# Fitting a minibinder to a TPR-domain protein from Digenea

A protein surface that mixes nonpolar and charged side chains poses a chemical problem. A binder gains by covering the greasy patches, but it pays for any charge it strips of water and leaves without a partner. Here a 79-residue minibinder meets such a surface on the helices of a TPR_REGION domain-containing protein from Digenea.

Target sequence: RAAFYQNRAAAKENQRQYESAIEDCSLALSLTPHYLKALNRRAHLYEKLKKWDECLLDMTACCIFEKFKNADNIVFMDQVLKTIGQLKAQEERSKLLHELPSASFIRNYLR

Starting binder: MKIIEVYVDDNFSEIVKKLFSLISDKLELEREEKIDGLTYIEFSGPDDVDDRDYEKLHSLLVRSNGGNFSLRIYKEDDE

Backbone model:
Amino acid sequence: RAAFYQNRAAAKENQRQYESAIEDCSLALSLTPHYLKALNRRAHLYEKLKKWDECLLDMTACCIFEKFKNADNIVFMDQVLKTIGQLKAQEERSKLLHELPSASFIRNYLR
Amino acid sequence: MKIIEVYVDDNFSEIVKKLFSLISDKLELEREEKIDGLTYIEFSGPDDVDDRDYEKLHSLLVRSNGGNFSLRIYKEDDE
């Protein structure tokens, strides 16, 4: 039963067994795909593991099933989106720096 | 049928496709094109797709990413 796996995930989360708690949330969701408690828990477990894409997907599903009426989940979703945007901007900035011409190339160009 | 057009930074195109699929499993991806650091995505779906979920998701994405996300939803005539 889905509630059993969700309750076991809560106990594992309290024991800081985050990956194992995620597995139990996923089992609960395989039985009941719209199980808001399990989605909410798994989103926060993914947050603890800094798995932001997975966190976003679960929290967005919560917001959609709640018809965007739960302000706390909207605020959390917004925070996750900002985190993802900052990480992607940092990644793109680092990639750009690696693609810039070397000092040797620039000195040759200016000659 | 409804057409949903999205312009989004290339870095977010895969996330947007996943998020829009969460709202409705009846969307068909019709086209995807990369245009100068943006990705254009076009979906089609039945007329009963609820625009409000897509509009709410759009406003959250715009707020979090500095405005490089545009959304347009309209019904396509049969002509």

All structures and binding effects here come from computation, not experiment. Each step makes substitutions in the template, meaning the best design so far, and is judged against it. The first template is the starting binder, which has no reliably modelled position on the target.

## 1. L19H+D53K+L60F

L19H+L60F, together with D53K, in the binder is predicted to weaken binding. The first helix trades a leucine for polar histidine, while the second gains an aromatic ring and has a charge reversed. Neither design docks convincingly, so contacts cannot explain the difference.

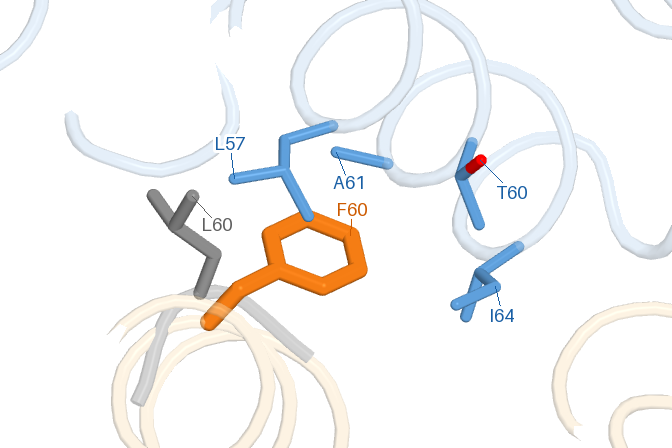
L60F near target L57, T60, A61 and I64, with the old binder laid onto the new pose; close-ups show old side chains in gray, new ones in orange and target residues in blue. The close-ups each come from a single predicted structure, whose polar contacts are dashed; the discussion ignores those that don't recur across predictions.

## 2. F12S

Applied to the template, F12S is expected to disfavor binding. Serine replaces a large ring on the binder's first helix with a small hydroxyl group. The loss of nonpolar surface may matter, but the pose is too uncertain to say where.

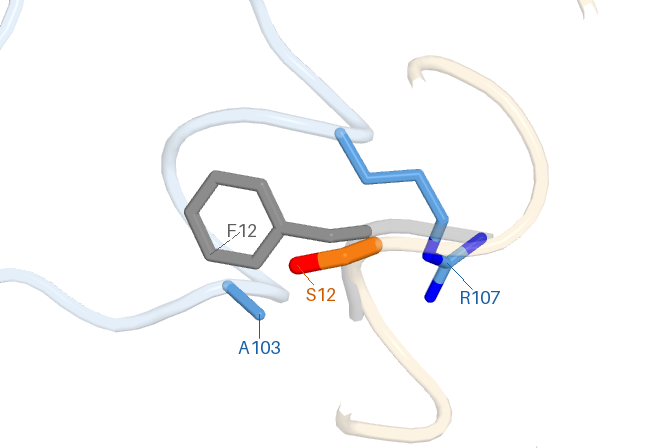
F12S near target A103 and R107, with the old binder laid onto the new pose.

## 3. I23V+K56L

In silico, I23V+K56L should lower affinity. Valine shortens a side chain on the binder's first helix, and leucine removes a charge from the second. With no dependable pose, the cause stays open.

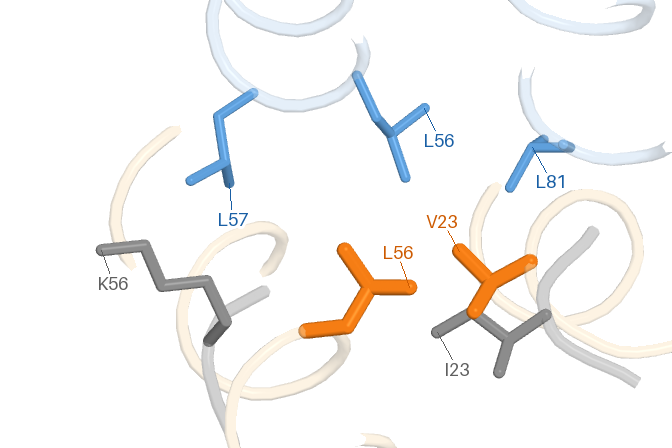
I23V+K56L near target L56, L57 and L81, with the old binder laid onto the new pose.

## 4. F12Y+L19I+D53W

Predicted binding strength for F12Y+L19I+D53W seems lower than for the template. The binder's first helix gains a hydroxyl and a branch close to the backbone, and its second swaps an acid for a bulky indole. Again there are no trustworthy contacts to compare.

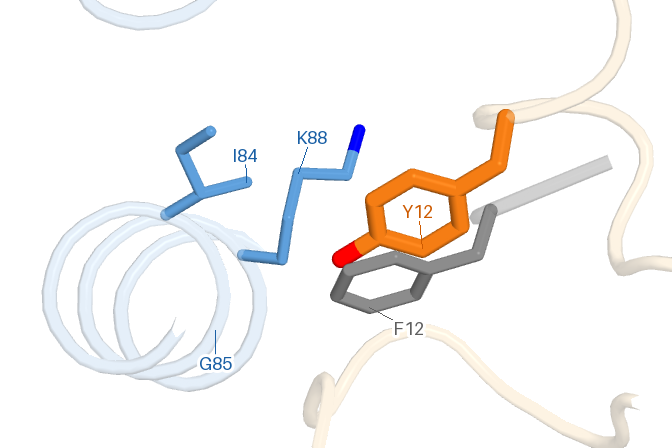
F12Y beside target I84, G85 and K88.

## 5. L22F+L61E

When you put L22F+L61E into the binder, modelled affinity falls. One helical leucine becomes aromatic and another acidic. Either could disturb how the binder folds or docks, but its placement remains unresolved.

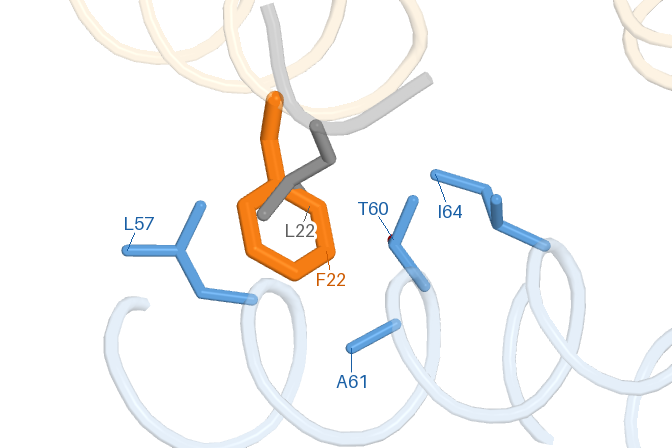
L22F beside target L57, T60, A61 and I64.

## 6. D36N+K56Q

Carrying D36N+K56Q, the binder forms a predicted interaction stronger than the template's. A credible pose appears, with Q56 on the binder's second helix resting against target F68. Binder N36, in a loop, makes no lasting contact.

Both substitutions replace a charge with a neutral amide. Glutamine may be easier than lysine to shield from water beside the ring, though the pair is not tested separately. This variant becomes the template.

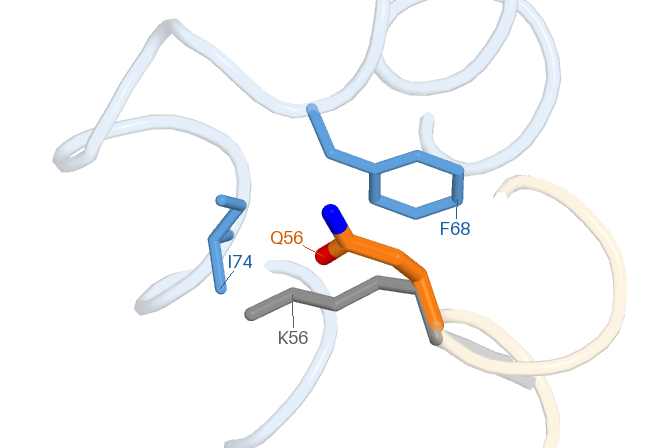
K56Q beside target F68 and I74.

## 7. F12Y+L19F+D53E

F12Y+L19F+D53E in the binder is predicted to weaken binding sharply. In the template, binder F12 lies against target G85 and K88, binder L19 covers target L56, L57 and T60, and binder D53 forms a salt bridge with target K67. The variant has no reliable pose. A rigid ring may fit poorly where L19 sits, but all three sites change at once.

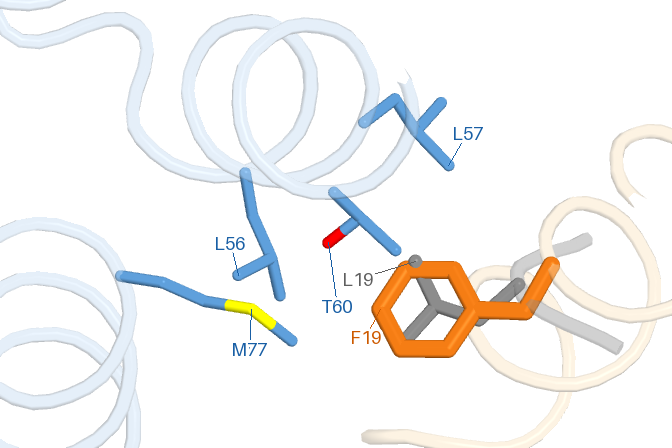
L19F beside target L56, L57, T60 and M77.

## 8. N36L

Applied to the template, N36L is predicted to be about binding-neutral. Neither side chain holds a contact with the target from this binder loop, which probably explains why amide and hydrocarbon fare alike. The template keeps N36.

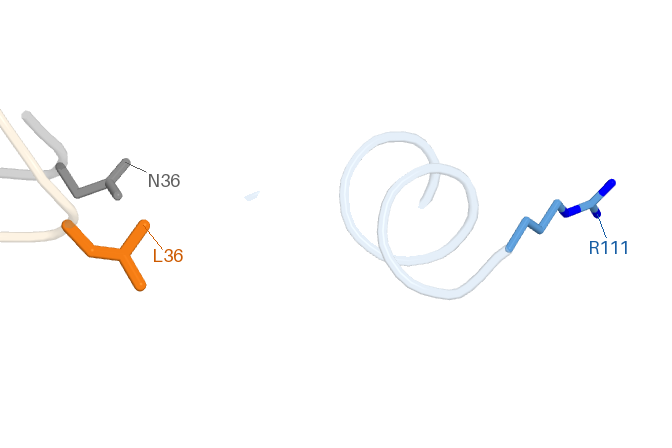
N36L with target R111.

## 9. L22M+S64D

In silico, L22M+S64D should lower affinity greatly. Binder L22 packs against target L57 and T60, and binder S64 against target L81 and K82, but the variant no longer docks convincingly. Aspartate may be costly to bury beside a leucine, even with a lysine nearby. Flexible methionine could also contribute.

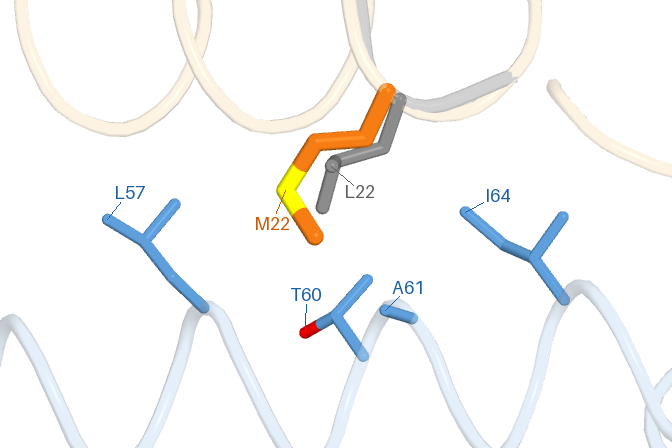
L22M near target L57, T60, A61 and I64, with the variant laid onto the earlier design's pose.

## 10. L19P+D53N

Predicted binding strength for L19P+D53N seems far lower than for the template, and the pose becomes uncertain. Proline lacks the backbone NH that a helix needs, so it may distort the binder where L19 meets target L56, L57 and T60. Asparagine also removes the charge that pairs with target K67. Either could account for the drop.

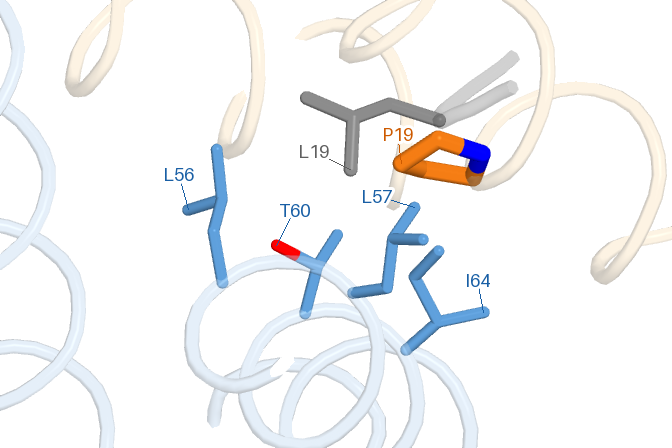
L19P beside target L56, L57, T60 and I64.

## 11. F12Y+I23D+Q56D

When you put F12Y+I23D+Q56D into the binder, computed affinity falls steeply. Binder I23 and Q56 rest on target I64 and F68 respectively, and binder F12 on target G85 and K88. No dependable pose survives. Placing carboxylates against nonpolar partners is a likely penalty, although the tyrosine's share is unknown.

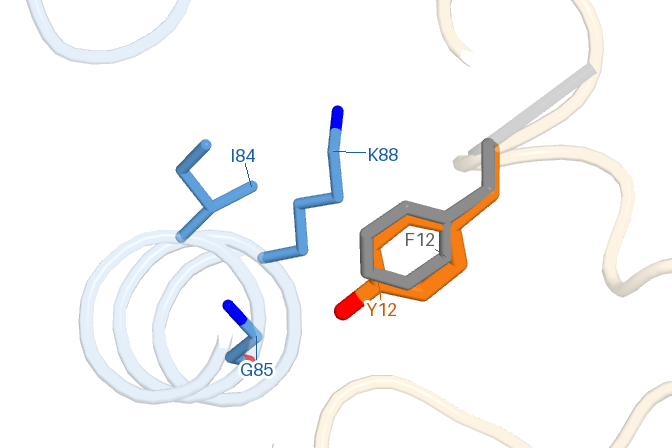
F12Y near target I84, G85 and K88, with the variant laid onto the earlier design's pose.

## 12. I15L

Carrying I15L, the binder forms a modelled interaction stronger than the template's. On the binder's first helix, isoleucine only grazes target D53, L56, I84 and K88, whereas leucine packs properly against target L56.

These side chains are isomers, so the gain probably comes from shape. Leucine branches one carbon farther from the backbone, which changes its reach and generally suits a helix better. I15L joins the template.

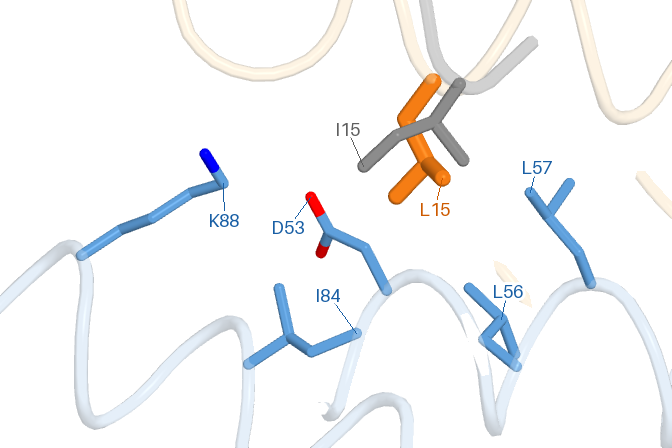
I15L among target D53, L56, L57, I84 and K88.

## 13. Q56S+L57F+S64R

Q56S+L57F+S64R in the binder is predicted to weaken binding severely. In the template's second helix, Q56 lies on target F68, L57 skims target T60, F68 and M77, and S64 hydrogen-bonds to target D78 while touching target L81. The variant cannot be placed reliably. Shrinking one side chain and enlarging two may spoil the fit of the whole helix face.

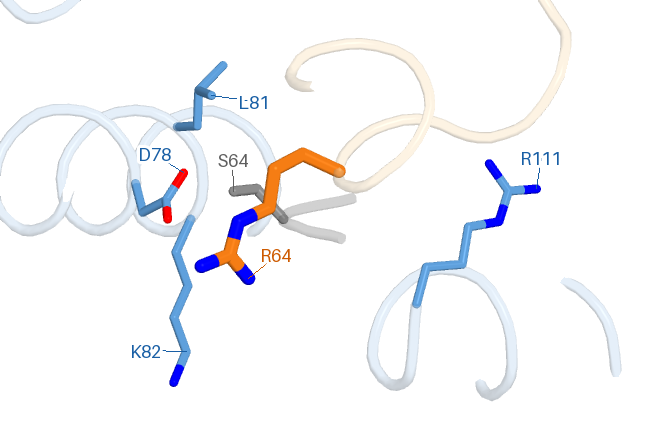
S64R beside target D78, L81, K82 and R111.

## 14. F12W+I35E+R52F

Applied to the template, F12W+I35E+R52F is expected to favor binding strongly. Binder F12 now rests on target I84 and K88, and tryptophan keeps these while reaching target L81. Binder R52 has no steady partner, but phenylalanine packs against target K67 and F68. Position 35, on the binder's second strand, stays out of contact. Elsewhere, binder L15 gains target D53 and binder L61 lets go of target L81.

Rings can lie along the hydrocarbon stem of a lysine as well as on nonpolar residues, which may explain why both suit this site. No substitution is isolated, and all three enter the template.

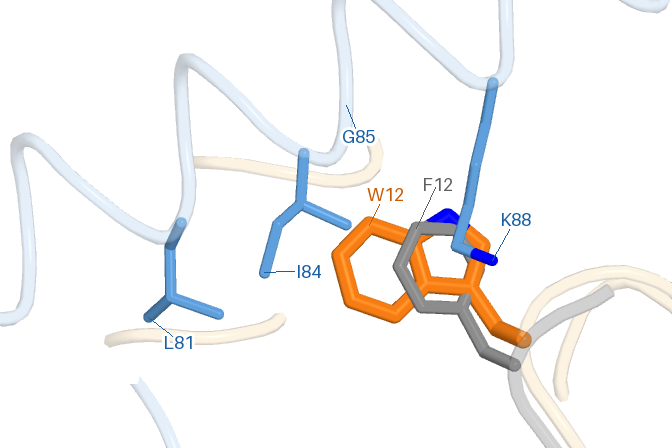
F12W beside target L81, I84, G85 and K88.

## 15. K18G+D53E+S64T

In silico, K18G+D53E+S64T should lower affinity. Binder K18 packs on target L57, which glycine scarcely reaches. Binder E53 keeps the salt bridge to target K67 and adds contact with target I64 and F68, while binder T64 touches target L81 as serine does. Glycine's lost packing and poor helix propensity may be responsible, but the other substitutions cannot be cleared.

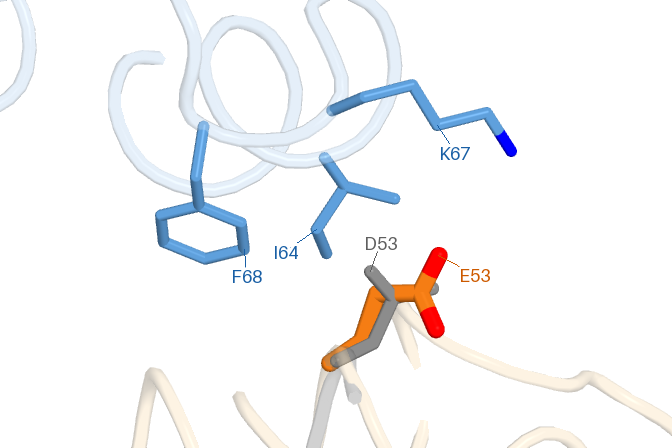
D53E beside target I64, K67 and F68.

## 16. D78E

Predicted binding strength for D78E seems about level with the template's. This binder loop residue keeps its charge and has no steady contact with the target in either form. The template is unchanged.

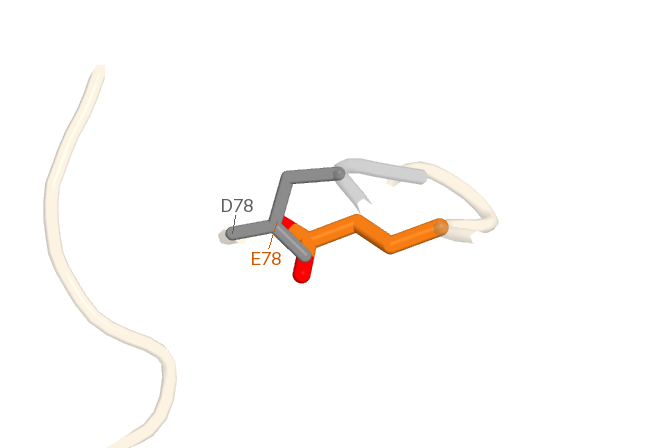
D78E in the binder, with no target residue close enough to draw.

## 17. E5P+L60R

When you put E5P+L60R into the binder, predicted affinity falls. Binder R60 keeps leucine's contact with target M77 and adds a salt bridge to target D78. However, binder R63 loses its own bridge to that aspartate, and binder I23 leaves target I64, so the new ion pair seems only to replace an old one. Proline makes no steady target contact, but it could disrupt the binder's first strand.

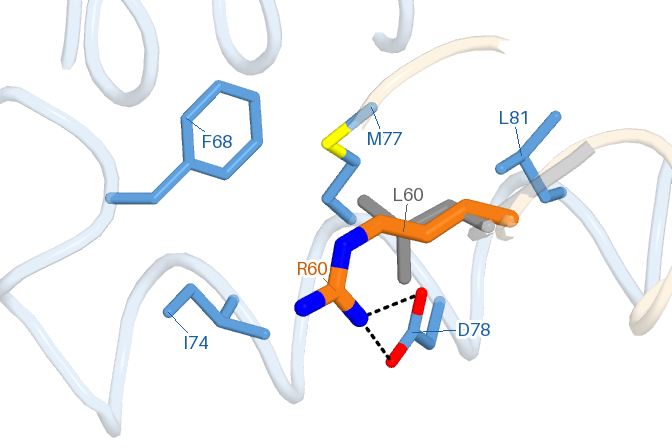
L60R among target F68, I74, M77, D78 and L81.

## 18. I23M

Carrying I23M, the binder forms a computed interaction weaker than the template's. Both side chains reach target I64 from the binder's first helix, so the contacts do not explain the loss. Methionine's greater flexibility may make it costlier to fix in place.

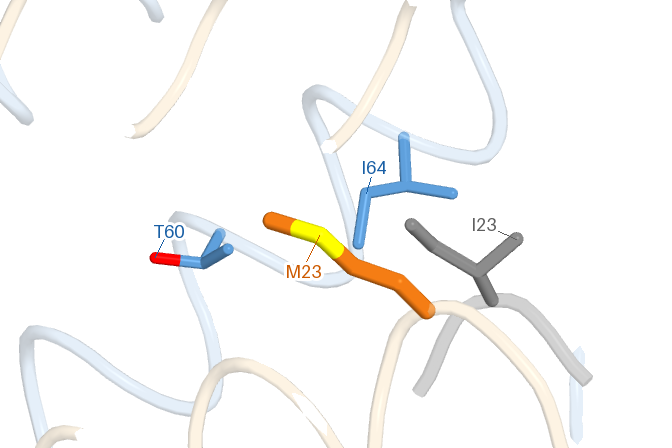
I23M beside target T60 and I64.

## 19. L57I

L57I in the binder is predicted to leave binding roughly as is. Leucine only brushes target T60, F68 and M77, whereas isoleucine packs on target T60. Meanwhile, binder I23 loses target I64 and binder D53 loses its bridge to target K67. The changes may cancel, and the template keeps leucine.

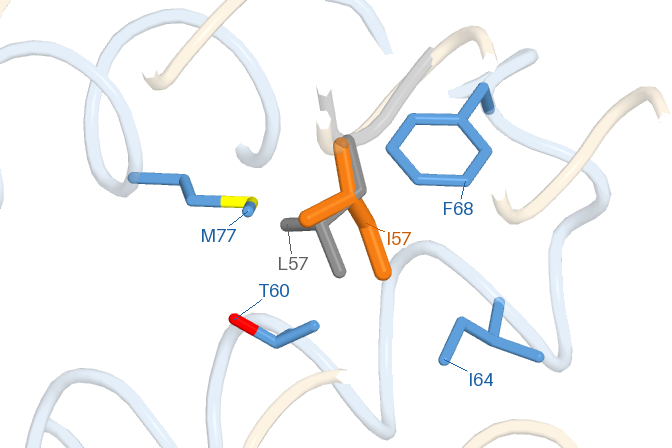
L57I among target T60, I64, F68 and M77.

## What this target wants from a binder

The best design is the one from step 14, carrying F12W+I15L+I35E+D36N+R52F+K56Q. It is predicted to bind far better than the starting binder, through a confidently modelled interface.

Final binder: MKIIEVYVDDNWSELVKKLFSLISDKLELEREEKENGLTYIEFSGPDDVDDFDYEQLHSLLVRSNGGNFSLRIYKEDDE

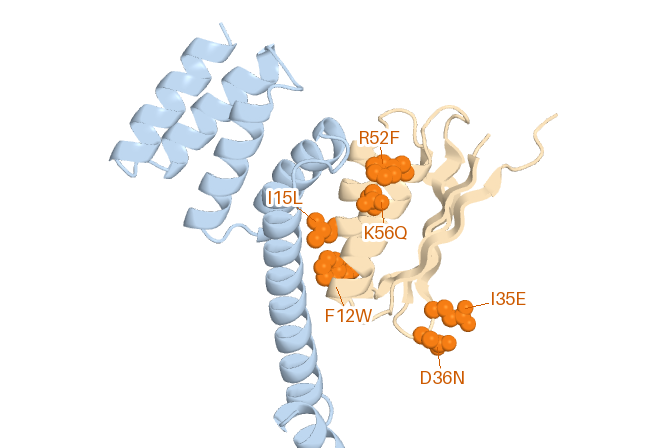
The final complex, with the target in pale blue, the binder in pale orange and side chains that differ from the start as orange spheres.

On the binder's first helix, the predictions favor a nonpolar ridge. Leucines at 15, 19 and 22 cover the patch around target L56, L57 and T60, the stem of K18 lies on target L57, and I23 meets target I64. A large aromatic at 12 spans target L81, I84 and K88, while neighbouring N11 hydrogen-bonds to target K88 and E92. The clearest single-substitution evidence supports leucine over isoleucine at 15, isoleucine over methionine at 23, and a ring over serine at 12.

On the second helix, the predictions favor packing combined with well-placed charges. Aromatic F52 and neutral Q56 meet target F68, L60 covers target M77, and small S64 sits against target L81. Binder D53 and R63 pair with target K67 and D78 respectively.

The predictions disfavor variants that put acids against nonpolar partners, proline or glycine in the first helix, or arginine at binder 60 or 64, though these verdicts all come from combined substitutions. The swaps N36L and D78E in the binder's loops make little computed difference. A new contact is best judged alongside the ones it displaces.